# Reading a Nanobody Interface, One Mutation at a Time

One phenylalanine gives this target site its character. The target is a DUF982 domain-containing protein from the Sinorhizobium/Ensifer group, and the binder is a nanobody. Every pose and every affinity below is computed by a structure prediction model; none has been measured.

Target sequence: MYEIPWSKPVNINMLDGRCRTVVGPLDAMHCLQSEWPVRDGAYYGCAIRACNAALKRRKRPEDARAAFIAALREAFLTVVPMQEEGHGPRPLE

Starting nanobody: QVQLVESGGGLVQAGGSLRLSCAASRRLSSSYAMAWFRQAPGKEREFVAKISGSGDKTTYGDSVKGRFTISRDNAEYLVYLQMDSLKPEDTAVYYCAAVDLSRAGYSRVPEVYWGQGTQVTVSS

The two are predicted to dock like this:
């Protein structure tokens, strides 16, 4: 199974102090299954299903991104504003 | 818009007890889950406890299970954290948080509200 990168990654303040950059539904599945602080909720389940559906080409990757952000908020995790990890996110003219 | 205000923090000796309160600026429906987090200096913010909107489902972090109890009073718009058998390692700033889960299964992303925190210090 291959990653389907989102147009914009999701930067997360993890509870261990790391900034975790999640780049698409495959990376998000790993984060949800291995790094999630509380695996109990409707938005958690929706994010798992949405990311899996995106990987199977049944859902747009950007819809899975929205479901992932909802699960972050349910878990009380913070989305960090996009910062460059290099010459990053300047808009194209 | 919801404002959350924690209170009840302070200095307590090890083995003692303390009760934290979290007051919301307006009535929060039973669709709001509430949680307590804590952060000690130089450490990550740690999950402490979560309570469902109805109050019937609670979840605890492993380090506090059996010693801390979360409860809520929806009539008073309050959430409590009863902390018993306190240890020096419980020293931290404690934060209250709320999230509206009424739109689960819809495309809208829930909004999370955080309090400013209250200091708890446990001396040996």
């Amino acid at each position: 199974m291959y990653e389907i990168p989102w147009s914009k990654p999701v930067n997360i303040n993890m509870l261990d102090g790391r900034c975790r950059t999640v780049v698409g539904p495959l990376d998000a599945m790993h984060c949800l299954q291995s790094e999630w602080p509380v695996r109990d909720g409707a938005y958690y389940g929706c994010a798992i299903r949405a990311c899996n559906a995106a990987l199977k080409r049944r859902k747009r990757p950007e819809d899975a991104r929205a479901a992932f952000i909802a699960a972050l908020r349910e878990a009380f995790l913070t989305v960090v504003p996009m910062q460059e990890e290099g010459h990053g996110p300047r808009p194209l003219e | 818009q919801v404002q959350l205000v924690e209170s009840g923090g302070g200095l307590v000796q090890a083995g003692g007890s303390l009760r934290l309160s979290c007051a919301a600026s307006r009535r929060l429906s039973s669709s709001y889950a509430m949680a307590w987090f804590r952060q000690a200096p130089g450490k990550e913010r740690e999950f402490v406890a979560k309570i469902s909107g109805s109050g019937d489902k609670t979840t605890y972090g492993d380090s506090v299970k059996g010693r801390f109890t979360i409860s809520r009073d929806n009539a008073e718009y309050l959430v409590y954290l009863q902390m018993d058998s306190l240890k020096p390692e419980d020293t931290a700033v404690y934060y209250c948080a709320a999230v509206d889960l009424s739109r689960a299964g819809y495309s809208r992303v829930p909004e999370v509200y955080w309090g400013q925190g209250t200091q708890v210090t446990v001396s040996s």

Residues are numbered sequentially along each chain as shown.

The phenylalanine is the target's F76, in a loop just past a helix that carries R73 and E74. In the starting design, binder residues A35, F37, A97, V99 and V112 all rest against it. Nearby, binder V109 and P110 lie along the target helix at A70 and R73, while the backbones of binder R103 and A104 hydrogen-bond to target Y43. At the edge, binder K57 forms a salt bridge with target D40.

Each trial mutates the current template. A variant with higher predicted affinity becomes the new template; otherwise the template stays.

## The CDR2 edge and the Y43 surface

Q: Trial 1 combines K57N and T59I in CDR2 with V99F in CDR3. How does the variant fare?

A: Predicted affinity is much lower, and the template stays. K57 had its salt bridge with target D40, T59 grazed the same residue, and V99 sat against F76. The variant has no reliable pose, so its new contacts are unknown. Neutral asparagine cannot keep a salt bridge, which may contribute, but the three mutations are not separated.

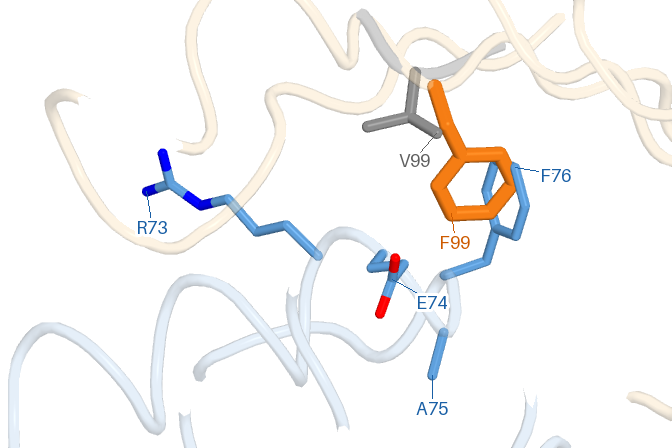
V99F laid onto the earlier design's pose, with the old side chain gray, the new one orange and target residues R73, E74, A75 and F76 blue. Dashes in these pictures mark polar contacts in a single prediction; the text follows the consensus of the predictions, so the two can differ.

Q: Trial 2 brings together K50E in CDR2 and A104I and P110K in CDR3. What follows?

A: Much lower predicted affinity, again without a dependable pose; the template is kept. K50 only brushed target V38. A104 touched Y43 and hydrogen-bonded to it through its backbone, while P110 lay against Y43, A70 and R73, with a backbone hydrogen bond to R73. Lysine at 110 would probably bring positive charge close to positive R73, though any of the three could be at fault.

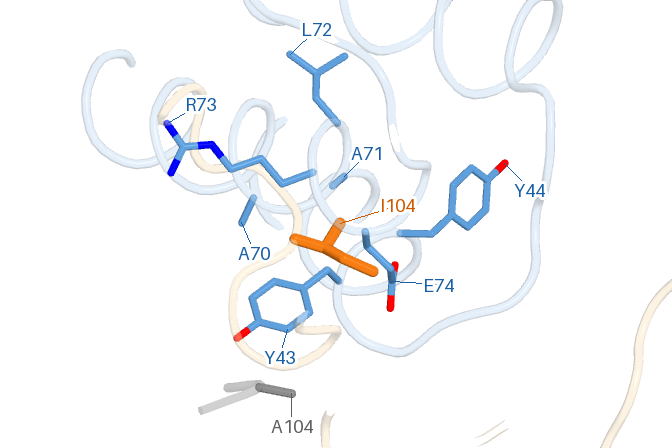
A104I laid onto the earlier design's pose, with target residues Y43, Y44, A70, A71, L72, R73 and E74.

Q: Trial 3 makes a single mutation, A104P in CDR3. Does it matter?

A: Predicted affinity is about the same, so the template keeps A104. The backbone hydrogen bond to target Y43 disappears, but proline still rests against that tyrosine. The retained contact may roughly offset the lost bond.

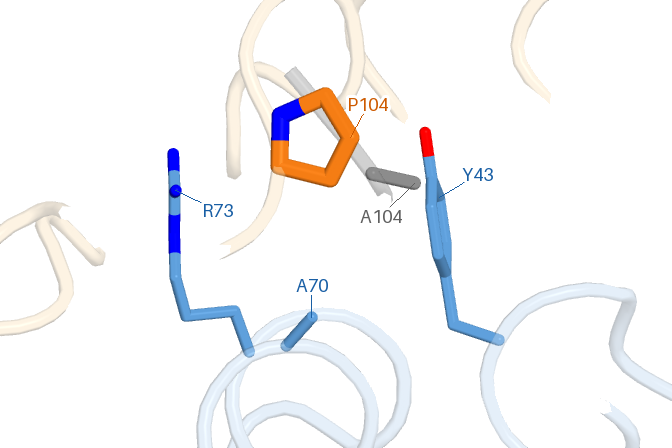
A104P, with the old binder laid onto the new pose and target residues Y43, A70 and R73 drawn.

Q: Trial 4 repeats A104P and adds M34S in CDR1 and T59F in CDR2. What does the trio do?

A: Predicted affinity is higher, and all three mutations enter the template. S34 grazes F76, where M34 had no steady contact. F59 now lies against target V38, whereas T59 only brushed D40. P104 gives up the backbone hydrogen bond but touches both A42 and Y43. The pose also shifts. Since A104P alone changed little, the gain probably depends on the other mutations or on the combination.

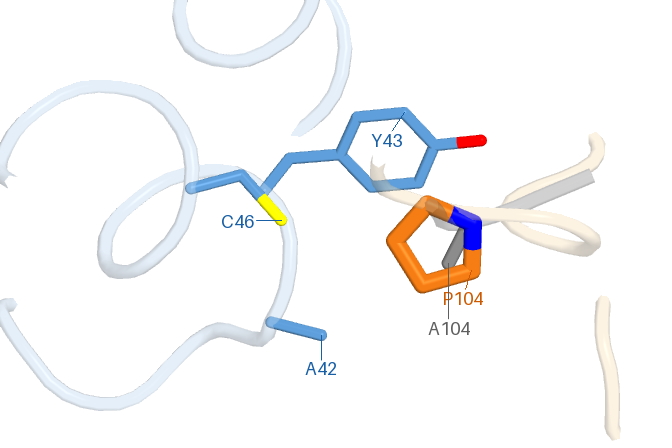
A104P in the three-mutation variant, with target residues A42, Y43 and C46.

Q: Trial 5 reverses one of those mutations, F59T. What is lost?

A: Predicted affinity is lower, and the template keeps F59. Threonine has no steady target contact where phenylalanine met V38. The pose moves too, and P110 loses its backbone hydrogen bond to R73. This single mutation isolates the value of F59 in this template: a large aromatic side chain likely suits V38 better than a small, polar one.

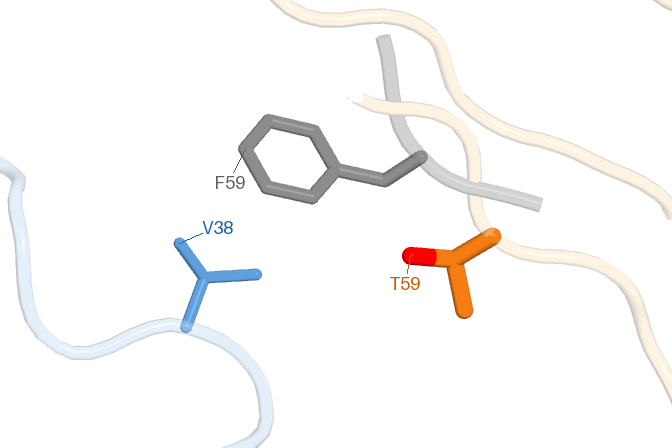
F59T beside target residue V38.

## Around F76 and the end of the helix

Q: Trial 6 enlarges a CDR3 side chain with V112F. Is there room?

A: It appears so: predicted affinity is higher, and F112 joins the template. Both valine and phenylalanine meet target R73 and F76, but the aromatic ring offers more surface, a likely reason for the gain. Neighbors rearrange. F37 gains T78, and V109 trades R73 for A66 and A70, while A97 loses F76 and P110 loses its side-chain contact with R73.

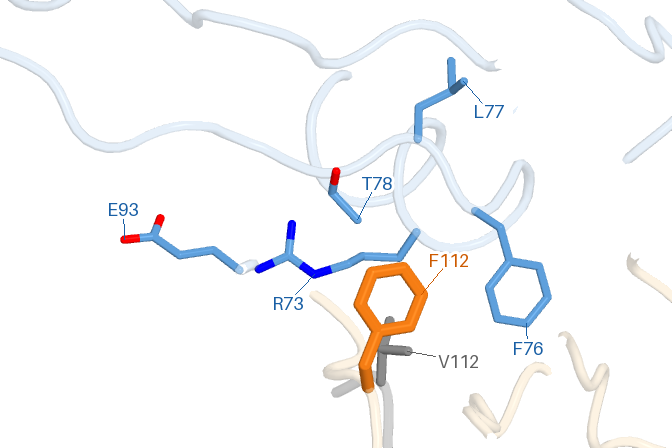
V112F among target residues R73, F76, L77, T78 and E93.

Q: Trial 7 joins S34D in CDR1 with L101N and E111R in CDR3. What becomes of the interface?

A: Predicted affinity is much lower, no trustworthy pose emerges, and the template stands. S34 grazed F76, L101 rested on target Y43 and E74, and E111 held a salt bridge with R73. Arginine at 111 swaps attraction to R73 for likely repulsion. That is a plausible cause, not an isolated one.

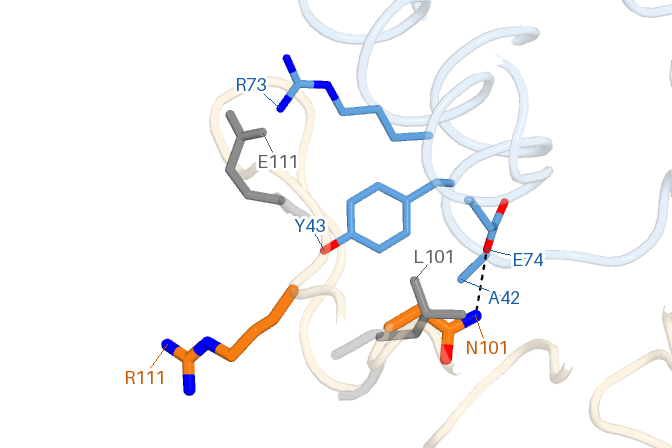
L101N and E111R near target residues A42, Y43, R73 and E74.

Q: Trial 8 pairs two CDR3 mutations, R103N and V109I. What do they bring?

A: Higher predicted affinity, so both enter the template. N103 keeps the backbone hydrogen bond to target Y43 that R103 made. I109 still meets A66 and I69, exchanging A70 for R73. Elsewhere, F59 regains V38 and P110 regains its contact with R73. Isoleucine's slightly larger hydrophobic side chain may help, but the trial does not separate the pair.

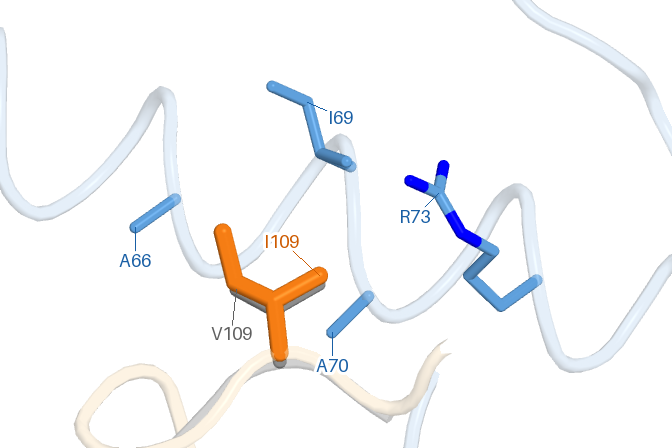
V109I against target residues A66, I69, A70 and R73.

Q: Trial 9 replaces two alanines, with A33I in CDR1 and A97Y in CDR3. Can the site take the extra bulk?

A: The prediction says no: affinity is much lower and the pose is unreliable, so both alanines stay in the template. A33 sat against F76, and A97 grazed it. Larger side chains probably crowd this spot, although either mutation could be responsible.

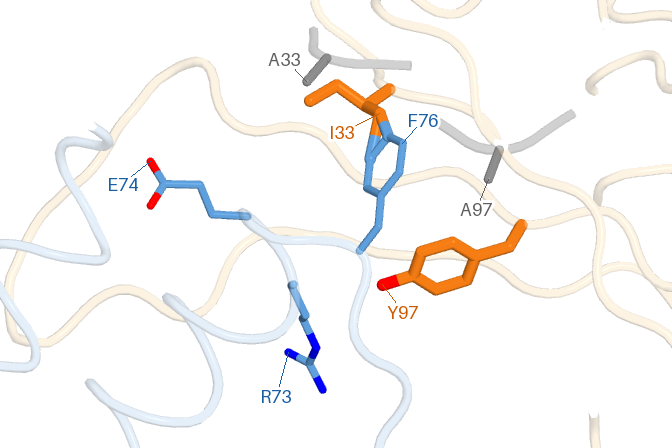
A33I and A97Y near target residues R73, E74 and F76.

## Along the CDR3 loop

Q: Trial 10 tests P110L alone. Will another hydrophobic residue serve?

A: Predicted affinity is much lower, with no settled pose, and the template retains P110. That proline touches target Y43, A70 and R73 and hydrogen-bonds to R73 through its backbone. Leucine is hydrophobic too, so a loss of greasiness does not account for the drop, and the contacts leave it unexplained.

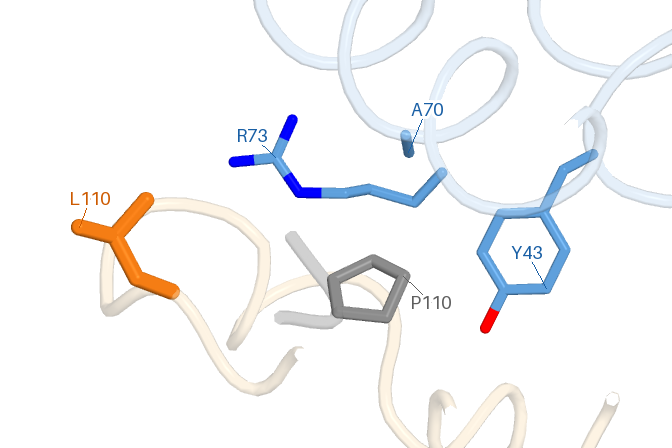
P110L laid onto the earlier design's pose, with target residues Y43, A70 and R73.

Q: Trial 11 alters three CDR3 positions: P104V, Y106R and I109R. What is the effect?

A: A much lower predicted affinity and no convincing pose; the template is unchanged. P104 had covered target A42 and Y43, Y106 had met A67, and I109 had met A66, I69 and R73. Arginine at 109 would likely put charge among hydrophobic residues and near like-charged R73, but the other two mutations remain suspects.

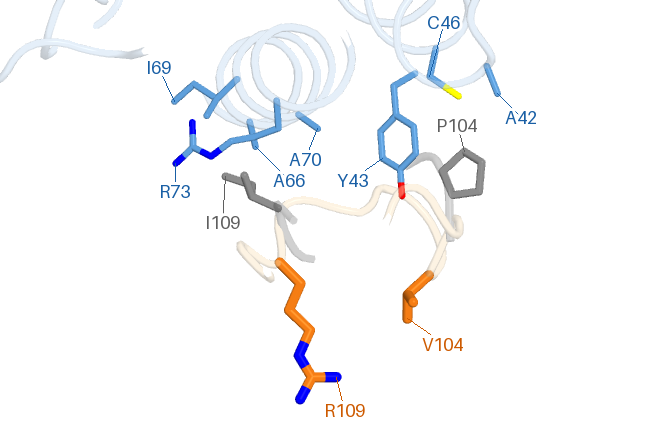
P104V and I109R laid onto the earlier design's pose, with target residues A42, Y43, C46, A66, I69, A70 and R73.

Q: Trial 12 combines A35W in CDR1 with P110A and F112D in CDR3. How does it come out?

A: Predicted affinity is much lower, the pose is uncertain, and the template holds. A35 rested on F76; P110 made its contacts with Y43, A70 and R73; F112 met R73, F76 and E93. Aspartate removes the aromatic surface facing F76, one probable cost among three unseparated mutations.

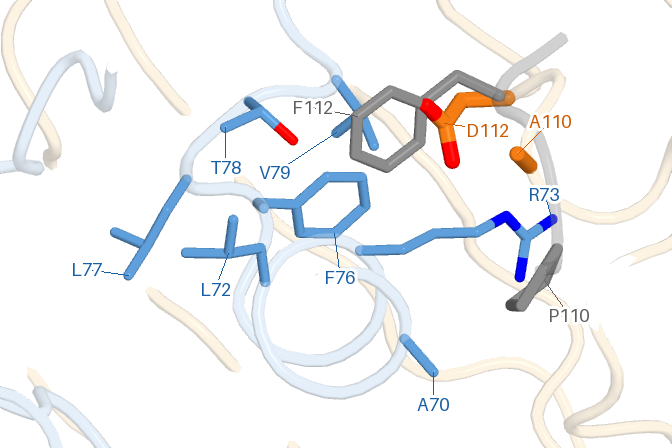
P110A and F112D near target residues A70, L72, R73, F76, L77, T78 and V79.

Q: Trial 13 swaps two CDR3 residues, L101P and P104E. Does the loop tolerate them?

A: Not in the prediction: affinity is much lower, without a firm pose, and the template remains. L101 had touched target Y43 and E74, and P104 had touched A42 and Y43. Glutamate probably fits poorly beside uncharged A42 and Y43, but L101P may matter as much.

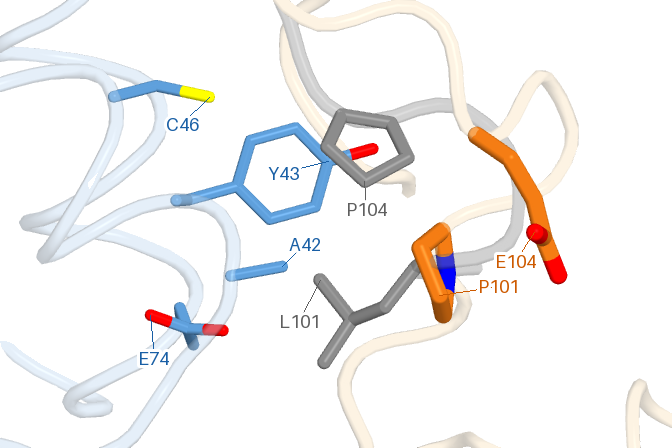
L101P and P104E near target residues A42, Y43, C46 and E74.

Q: Trial 14 makes P104V, G105V and I109E together in CDR3. What changes?

A: Predicted affinity is much lower, the model finds no sound pose, and the template persists. P104 had met A42 and Y43, G105 had grazed C46, and I109 had met A66, I69 and R73. Glutamate could attract R73, yet it gives up hydrophobic contact with A66 and I69, a possible cause that this trial cannot isolate.

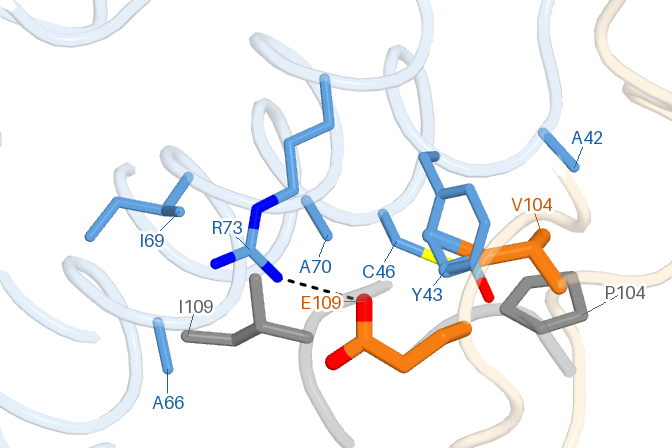
P104V and I109E near target residues A42, Y43, C46, A66, I69, A70 and R73.

Q: Trial 15 tries P104M by itself. Can methionine replace the proline?

A: Predicted affinity is much lower and the pose is lost, so P104 stays in the template. The proline had rested on target A42 and Y43. Methionine is also hydrophobic, and the contacts do not show why it fares so badly.

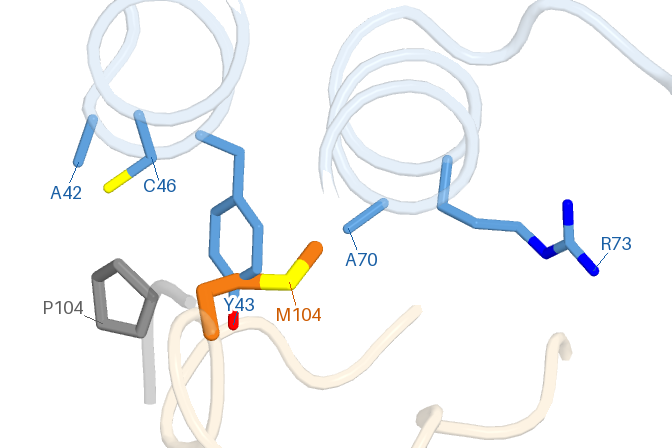
P104M laid onto the earlier design's pose, with target residues A42, Y43, C46, A70 and R73.

Q: Trial 16 changes one CDR3 residue at the margin, D100T. How much can it matter?

A: A great deal, according to the model: predicted affinity is much lower, no steady pose appears, and D100 is retained. The aspartate only grazed target Y43, too slight a contact to explain so large a drop.

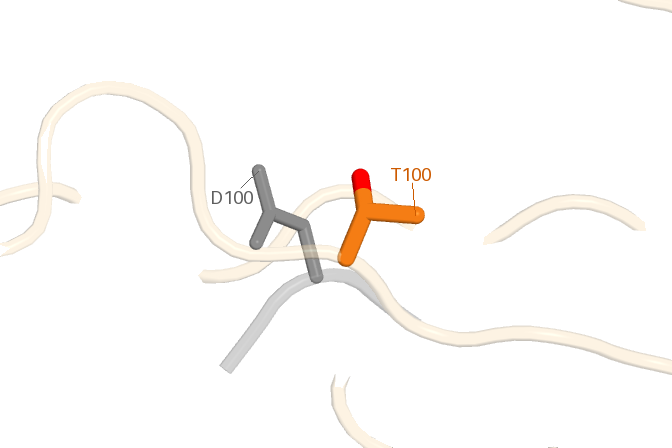
D100T laid onto the earlier design's pose, where no target residue is close enough to be drawn.

The best design overall is the template set in trial 8, carrying M34S, T59F, R103N, A104P, V109I and V112F. Its predicted affinity is much higher than the starting design's.

Final nanobody: QVQLVESGGGLVQAGGSLRLSCAASRRLSSSYASAWFRQAPGKEREFVAKISGSGDKTFYGDSVKGRFTISRDNAEYLVYLQMDSLKPEDTAVYYCAAVDLSNPGYSRIPEFYWGQGTQVTVSS

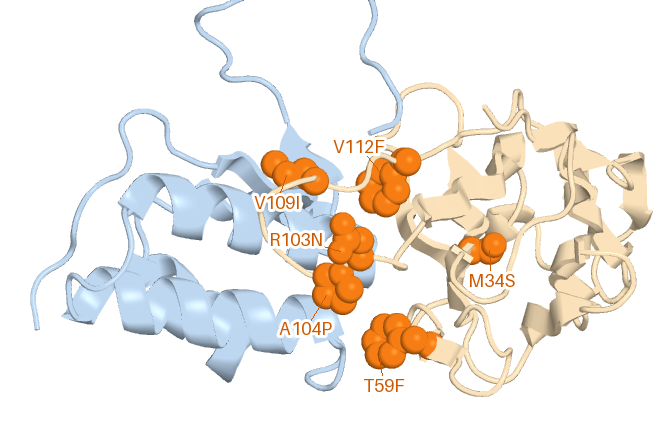
The whole final complex, with the target pale blue, the binder pale orange and the side chains that differ from the start shown as orange spheres.

## What this target wants from a binder

The predictions favor a hydrophobic binder surface around the target's F76. Position 112 does best with a large aromatic, while 33, 35 and 97 are best left as small alanines; larger residues there failed only in combinations. F59 earns its place against V38, as its single reversal shows.

Along the target helix, position 109 favors a hydrophobic side chain, with isoleucine in the best design; charged replacements of either sign failed alongside other mutations. Keep P110: leucine failed alone, and lysine and alanine failed in company. At 104, proline belongs to the best design, although it was neutral when first tried alone. Methionine failed there by itself, so hydrophobicity is not enough.

Charge should complement the target: K57 pairs with D40, and E111 with R73. Mutations that removed or reversed these charges did badly, though never in isolation. L101, against Y43 and E74, is also best kept, with the same caution. Finally, leave D100 alone, even though its contacts do not reveal its role.